# Substitutions in a minibinder against a nucleotidyltransferase domain protein

Our target was a polymerase beta nucleotidyltransferase domain-containing protein from Actinomycetota.

Target sequence: MVAATAMRDAVIALRQVGARFAYLHGSRAAGHQRAESDIDIAAYFGGTRPPNSFDVLLPPGVDLLVLDNAPLELAGRVAAGGRLLFEDDRAARVRWEAMTRKIYFDELPRITRAHREFAQALLDRSA

Starting binder: MEELVREIKELAERVEREGSLEDARRLKEKGEELARLARERRGEDAGEEYFYVELYEILMRAARVYRALIWNERARA

Structure prediction before any mutation:
């Protein structure tokens, strides 16, 4: 149960430094985890200066995605498919999630095309 | 920027392998520099967005390596 302890400790730490809400994402949110797998947590802080990921002390094995300044593709995947861990500011969470999902799905065709073009460019260089 | 990414990856490997606090301090400094540059270069082109995502993932891994060392140092106190 090492992963459960690390997740509990991470939630405590994030709430103590002012995270307004957080999600579990990645393989653990999908139920495809191993005991050694990283715990992927995404947190939103709000305000004018969210903390630097280096400065939020978290247990080993926890990856932190700071949603405040994350790329749309990463934030959108969390908004669309993440599992809510806590919400100390429900209004901020609802607003962020709704807006991010809308923007993400509006941009998804462009994002998908960029992945295809990037992959093709790599294949062309390999020849 | 490519040199900075290479330095960050090398520092992260050394921190994981050797646990050097000096290397961890440098890792954090270099990671913060990369994060600033990535924000300044944020573009609307699809290729630039994919590049930015890759950089952000490198930063997340570097931060995880840094935090794990700091966490373990506290546990030994």
């Amino acid at each position: 149960m090492v992963a459960a302890t690390a997740m509990r400790d991470a939630v405590i730490a994030l709430r103590q430094v002012g995270a307004r809400f957080a999600y579990l994402h990645g393989s653990r949110a999908a139920g495809h985890q191993r005991a050694e797998s990283d715990i992927d947590i995404a947190a939103y802080f709000g305000g004018t200066r969210p903390p630097n990921s280096f400065d939020v002390l978290l247990p080993p094995g926890v990856d932190l995605l700071v949603l405040d300044n994350a790329p749309l593709e990463l934030a959108g995947r969390v908004a669309a498919g993440g599992r809510l861990l806590f919400e100390d500011d429900r209004a901020a969470r609802v607003r962020w999630e709704a807006m991010t999902r809308k923007i993400y799905f509006d941009e998804l065709p462009r994002i998908t095309r960029a992945h295809r073009e990037f992959a093709q460019a790599l294949l062309d260089r390999s020849a | 920027m490519e040199e900075l990414v290479r330095e960050i990856k090398e520092l992260a490997e050394r921190v994981e392998r050797e646990g050097s606090l000096e290397d961890a301090r440098r890792l954090k400094e270099k990671g913060e520099e990369l994060a600033r540059l990535a924000r300044e270069r944020r573009g609307e082109d699809a290729g630039e967005e994919y590049f930015y995502v890759e950089l952000y993932e490198i930063l997340m891994r570097a931060a995880r390596v840094y935090r794990a060392l700091i966490w373990n140092e506290r546990a030994r106190a």

Every structure and binding outcome here was predicted by computer, and none was measured.

## 1. Variant A62I/R64I

With A62I/R64I, the modelled interface deteriorated sharply, so the starting design remained the current lead. The binder's R64 had formed salt bridges with target D38 and D63, while A62 had rested against target F54. The variant could not be placed reliably. Isoleucine cannot pair with an acid, and it may also have crowded F54.

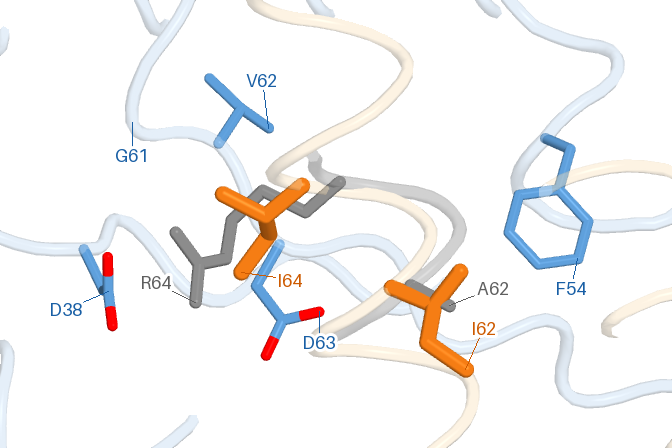
A62I and R64I near target D38, F54, V62 and D63, with old side chains gray, new ones orange and target residues blue. In every panel, a dashed line is a polar contact in that particular model; the text follows the consensus of the predictions, so the two can differ.

## 2. Variant E13D/Y50A/F51Y/V53T

E13D/Y50A/F51Y/V53T came out ahead in the prediction and became the current lead. Binder position 50 gave up its packing against target H115 and F118, but binder E54 now reached F118, and E32 met target N52. T53, similar in shape to valine, stayed against target P71 and L74. Positions 13 and 51 made no lasting contact. We could not credit any one substitution.

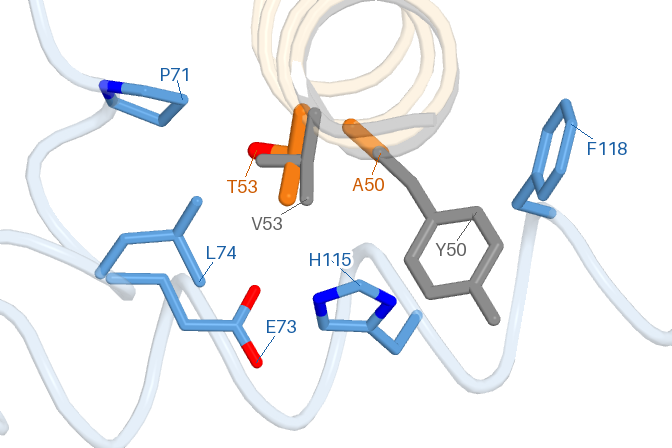
V53T and Y50A beside target P71, E73, L74, H115 and F118.

## 3. Variant R39H/E49Y/N72Y

The prediction put R39H/E49Y/N72Y behind the current lead. Both new tyrosines found partners: Y49 hydrogen-bonded to target E107 and lay against R110 and I111, while Y72 met target P60. But H39 only grazed target N69, and binder R42 and Y52 lost their hydrogen bonds to the target backbone at A70 and N69. Those losses may have outweighed the gains.

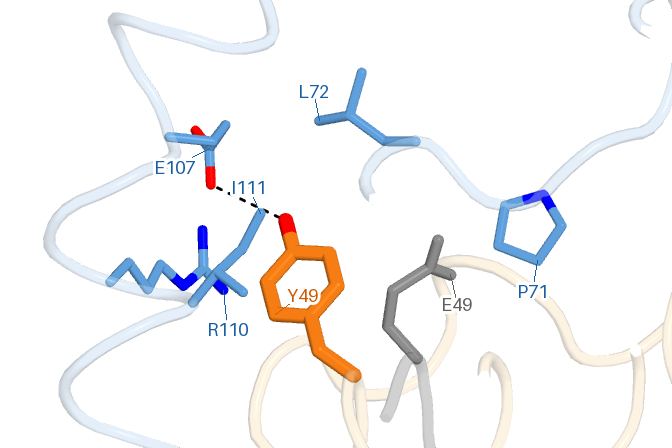
E49Y among target P71, L72, E107, R110 and I111.

## 4. Variant L27F/A46R/R67Q/R74V

L27F/A46R/R67Q/R74V fell far behind in the prediction, with no dependable placement on the target. In the binder's third helix, R67 had hydrogen-bonded to target S53 and the backbone of V62, and R74 had lain along target L57. Shorter, neutral side chains probably could not reproduce those contacts, although the added bulk at binder positions 27 and 46 could also have interfered.

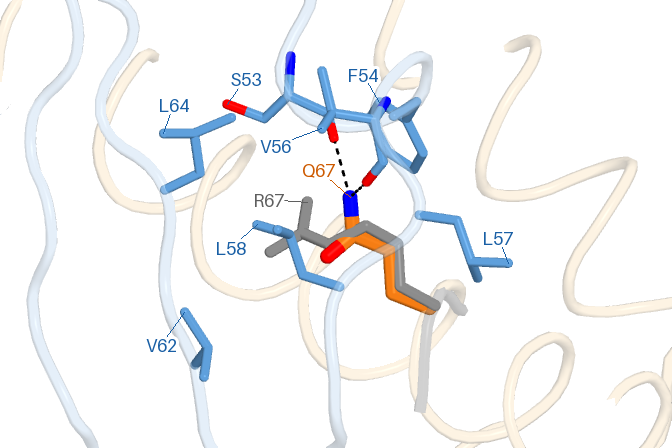
R67Q near target S53, F54, L57, L58 and V62.

## 5. Variant K28I/E57M/R67N

The modelled interface deteriorated with K28I/E57M/R67N. Binder I28 still touched target F54, but it lacked the charge for lysine's salt bridge to D55. N67 bonded to the backbone of target V56 in place of S53 and V62, and M57 only brushed target L74, as the glutamate had. The lost polar contacts seemed the likeliest cost.

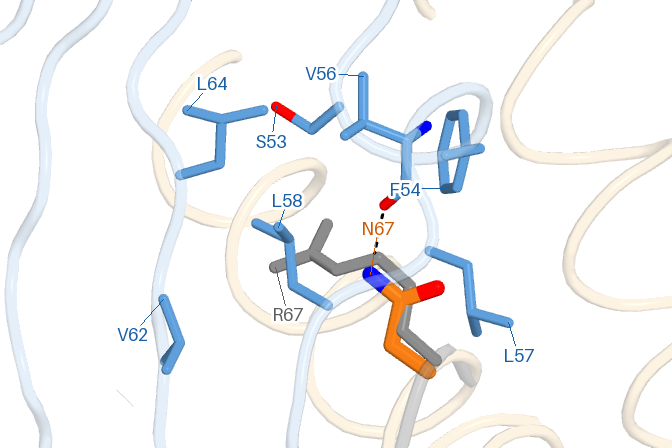
R67N beside target S53, V56, L57, L58 and V62.

## 6. Variant E49Y/Y52W/A62I

E49Y/Y52W/A62I came out far behind in the prediction. No trustworthy complex emerged, so we had only the old contacts to go on. Binder Y52 had bonded to the backbone of target N69 and leaned on P71, an arrangement the larger tryptophan might not have fitted. A62I again added bulk beside target F54, but its own effect was not isolated.

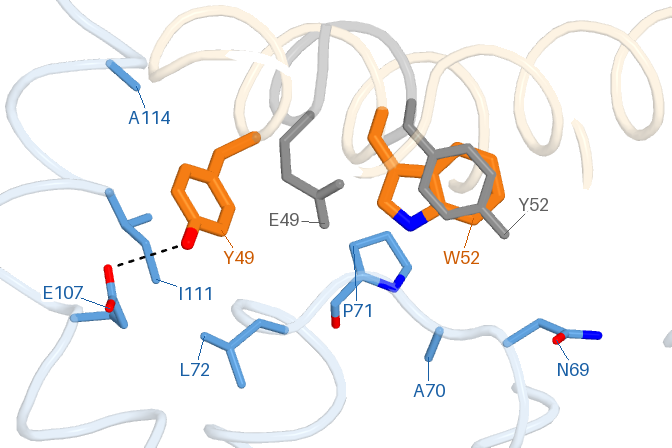
E49Y and Y52W near target N69, P71, L72, E107 and I111.

## 7. Variant K28T/E54D/L59M/R67H

Under K28T/E54D/L59M/R67H, the modelled interface deteriorated badly. Binder T28 lost the salt bridge to target D55, and H67 traded the bonds to target S53 and V62 for one to the V56 backbone, echoing variant 5. The shorter D54 only skimmed target F118. M59 settled against target F54, but such new packing apparently did not compensate.

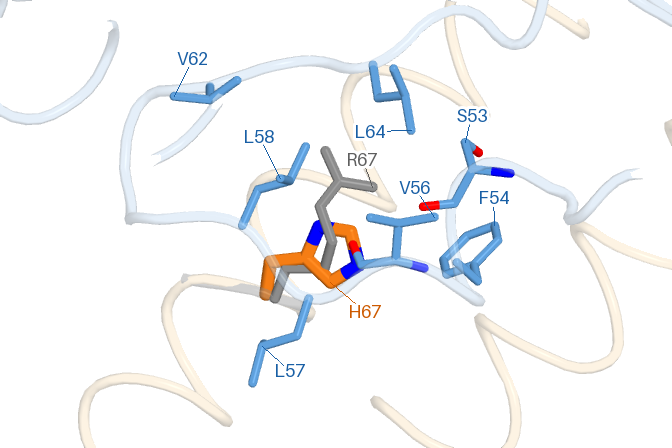
R67H among target S53, F54, V56, L57 and V62.

## 8. Variant E49H/E54D/I70V

E49H/E54D/I70V finished behind the current lead in the prediction. Binder V70 kept the contact with target L57, whereas neither H49 nor D54 held on to the target. Aspartate is one carbon shorter than glutamate, which could explain why binder position 54 no longer reached target F118. Binder T53 also slipped off target P71.

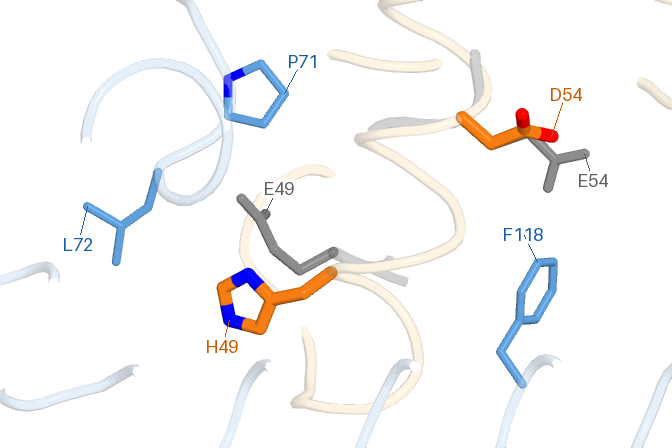
E49H and E54D with target P71, L72 and F118.

## 9. Variant E49Y/Y56E/N72Y

With E49Y/Y56E/N72Y, the modelled interface improved greatly, and this became the current lead. Binder Y49 nestled among target L72, R110, I111 and A114 and hydrogen-bonded to E107, using both its ring and its hydroxyl. Y72 rested on target P60. E56 gave up tyrosine's hydrogen bonds to target V66 and N69 and lay against L65, P71 and L74.

We saw the same two tyrosines in variant 3, so the difference lay in adding Y56E, keeping binder R39, or both. Here R39 packed against target N69.

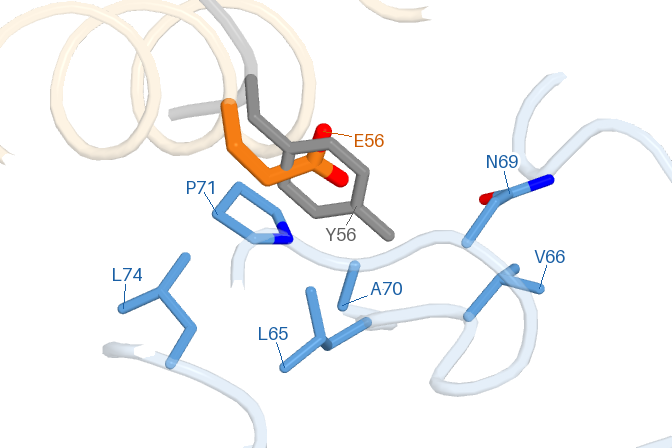
Y56E beside target L65, V66, N69, P71 and L74.

## 10. Variant L27E/E32I/E54N/W71H

The prediction left L27E/E32I/E54N/W71H far behind, without a credible bound arrangement. Binder W71 had spread across the target loop from L57 to P60, and histidine offered much less hydrophobic surface. Isoleucine could not keep E32's hydrogen bond to target N52, and the other substitutions changed binder residues next to target F54 and F118. Any of these could have contributed.

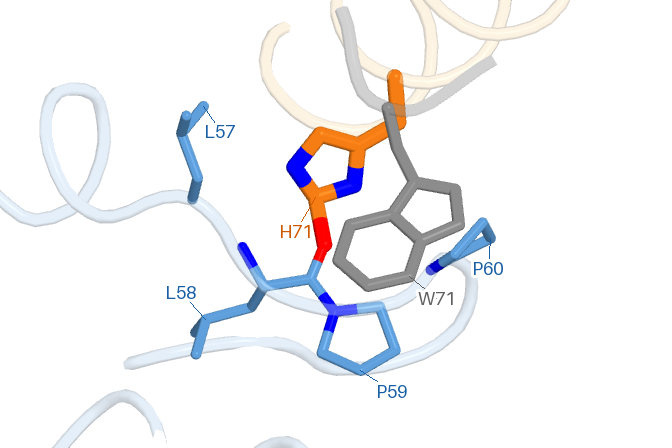
W71H at target L57, L58, P59 and P60.

## 11. Variant G43A/Y49E/T53V/E54L

G43A/Y49E/T53V/E54L came out behind in the prediction. Binder E49 bonded to the target backbone at L72 and E73, but it lost tyrosine's contacts along the helix from E107 to A114 and sat close to E73's like charge. V53 lacked threonine's hydroxyl for bonding to target E73. L54 hardly reached target F118, and position 43 stayed out of contact.

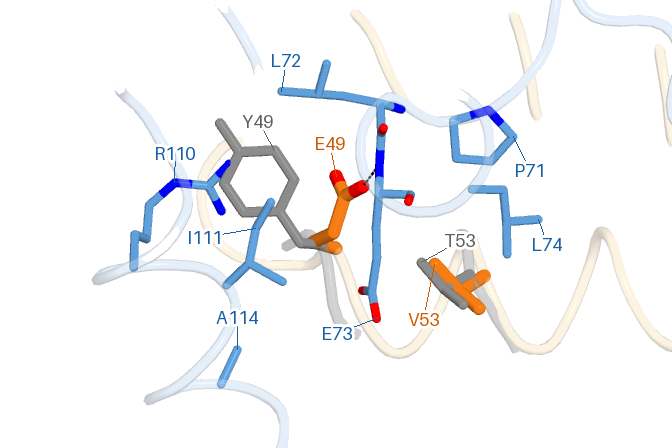
Y49E and T53V near target L72, E73, L74, R110 and I111.

## 12. Variant L27D/Y52R/E57V

The modelled interface deteriorated after L27D/Y52R/E57V. Binder R52 moved onto target P71, while binder R42 lost both P71 and its bond to the N69 backbone, perhaps because the two arginines competed for that loop. Y49 also lost target A114. Binder positions 27 and 57 had been only marginal contacts.

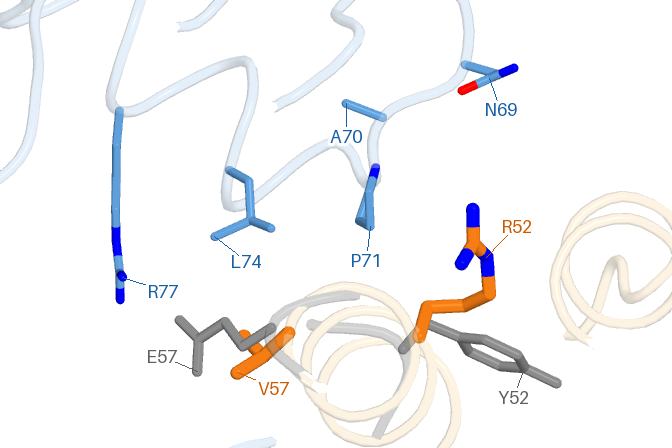
Y52R and E57V beside target N69, P71, L74 and R77.

## 13. Variant Y51H/Y52E/R67Y/I70V

Y51H/Y52E/R67Y/I70V landed far behind in the prediction, and its position on the target was uncertain. A rigid tyrosine was unlikely to bridge the backbone of target S53 and V62 as binder R67 had. The variant also replaced binder Y51, which in the current lead lay against target F118, so the cause remained open.

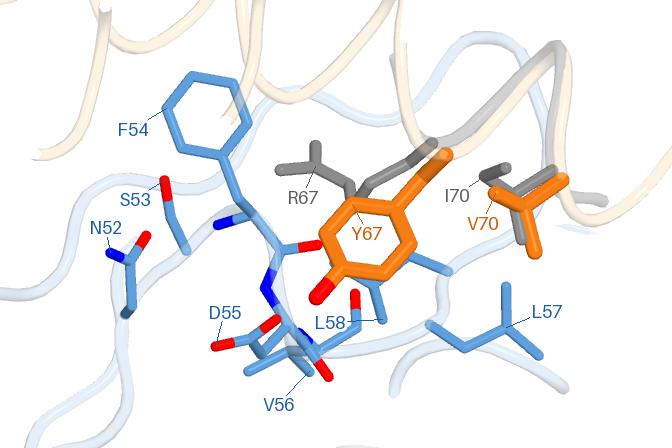
R67Y and I70V, laid onto the current lead's pose, near target S53, F54, L57 and L58.

## 14. Variant E56R/A68V

With E56R/A68V, the modelled interface deteriorated severely, leaving no reliable complex. Binder E56 had fitted against target L65, P71 and L74, and A68 against target P60. Arginine brought a long, positive side chain to a hydrophobic patch, and valine added branching at a close contact. Either could have spoiled the fit.

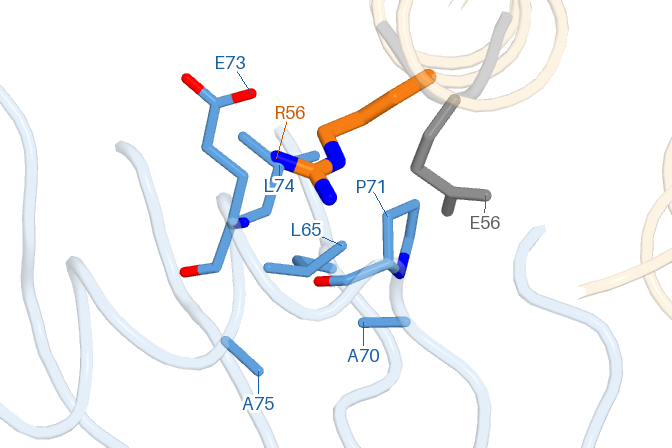
E56R, overlaid on the current lead's pose, among target L65, P71, E73 and L74.

## 15. Variant E32V/R42M/A63D/Y72V

E32V/R42M/A63D/Y72V trailed far behind in the prediction and found no convincing placement. Hydrophobic side chains could not supply the hydrogen bonds from binder E32 to target N52 or from R42 to the target N69 backbone. D63 put a charge where alanine had sat against target S53 and F54, and V72 offered target P60 less surface. All were plausible costs.

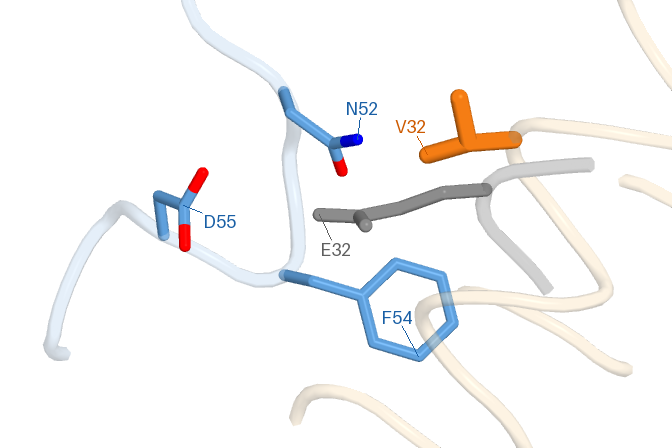
E32V, superimposed on the current lead's pose, beside target N52, F54 and D55.

## 16. Variant R42D/L59F

R42D/L59F made the modelled interface deteriorate steeply. The short, acidic D42 lost arginine's hold on target N69 and P71. Binder F59 pressed against target N52 and F54, while binder E32 and A62 lost their packing on those same residues. The new ring may simply have displaced its neighbours.

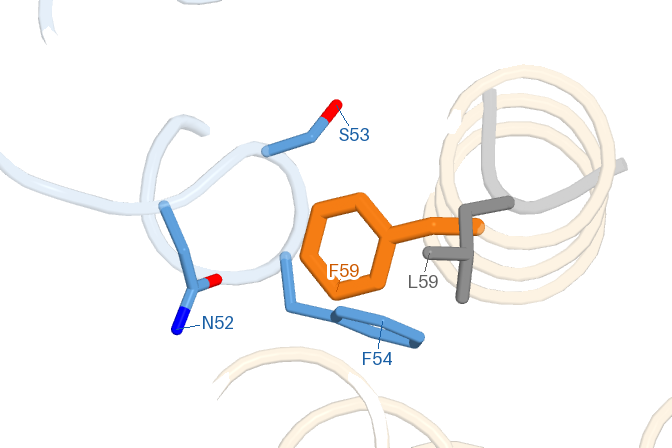
L59F next to target N52, S53 and F54.

## 17. Variant K9I/L59H

K9I/L59H came out ahead in the prediction and was carried forward. I9, in the binder's first helix, made no regular contact with the target, and H59 only lightly touched target S53 and F54. Binder E32 and R67 both gained packing on F54, hinting at an indirect effect. The substituted residues' own contacts did not explain the result.

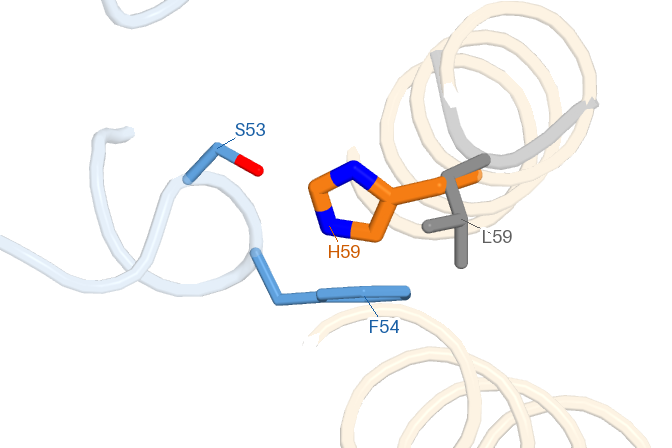
L59H near target S53 and F54.

## 18. Variant Y49E/T53V

The modelled interface deteriorated with Y49E/T53V. Binder E49 kept only a faint touch on target I111, losing tyrosine's broad packing and its bond to E107. V53 still lay against target E73 and L74 but no longer hydrogen-bonded to E73. This supported binder Y49 and T53 as a pair, without telling us each one's share.

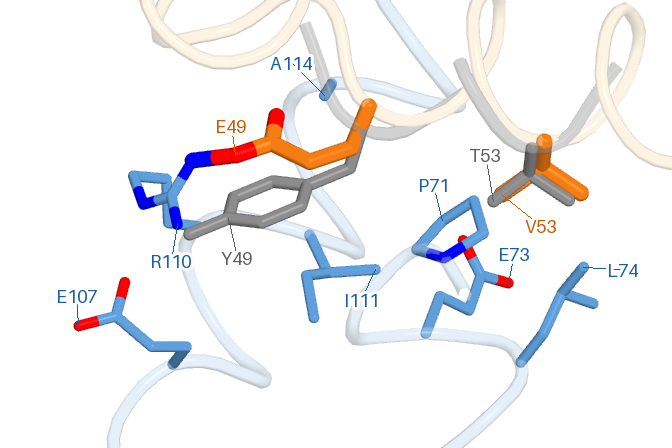
Y49E and T53V among target E73, L74, E107, R110, I111 and A114.

## What the predictions favored

The best design overall was variant 17, far ahead of the start in the prediction. It carried K9I/E13D/E49Y/Y50A/F51Y/V53T/Y56E/L59H/N72Y.

Final binder: MEELVREIIELADRVEREGSLEDARRLKEKGEELARLARERRGEDAGEYAYYTELEEIHMRAARVYRALIWYERARA

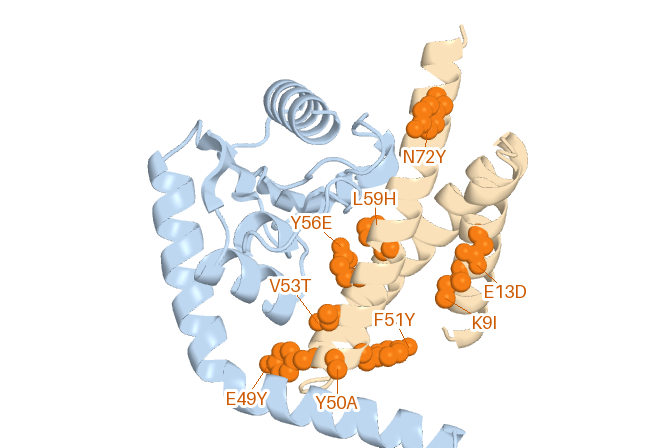
The whole final complex, with the target pale blue, the binder pale orange and side chains that differ from the start as orange spheres.

So what did this target want? The predictions favored a binder that laid its third helix along the surface, supported by the second. Long, basic side chains supplied the polar anchors: K28 for target D55, R64 for target D38 and D63, R67 for the target backbone at S53 and V62, and R42 for the backbone at N69.

They also favored aromatic rings near both ends of the third helix, with Y49 against target E107, R110 and I111, and W71 and Y72 on the target loop around P60. Between them, T53 offered a hydroxyl to target E73, and E56 and M60 covered target L65. The binder's small A62 and A63, together with Y66, accommodated target F54, while A50, Y51 and E54 met target F118.

The changes to avoid were removing those basic anchors, shrinking W71, returning Y49 to glutamate, putting arginine at binder position 56, and adding bulk or charge at the binder's close-fitting alanines 62, 63 and 68. Because every variant combined substitutions, each of these preferences remained an inference.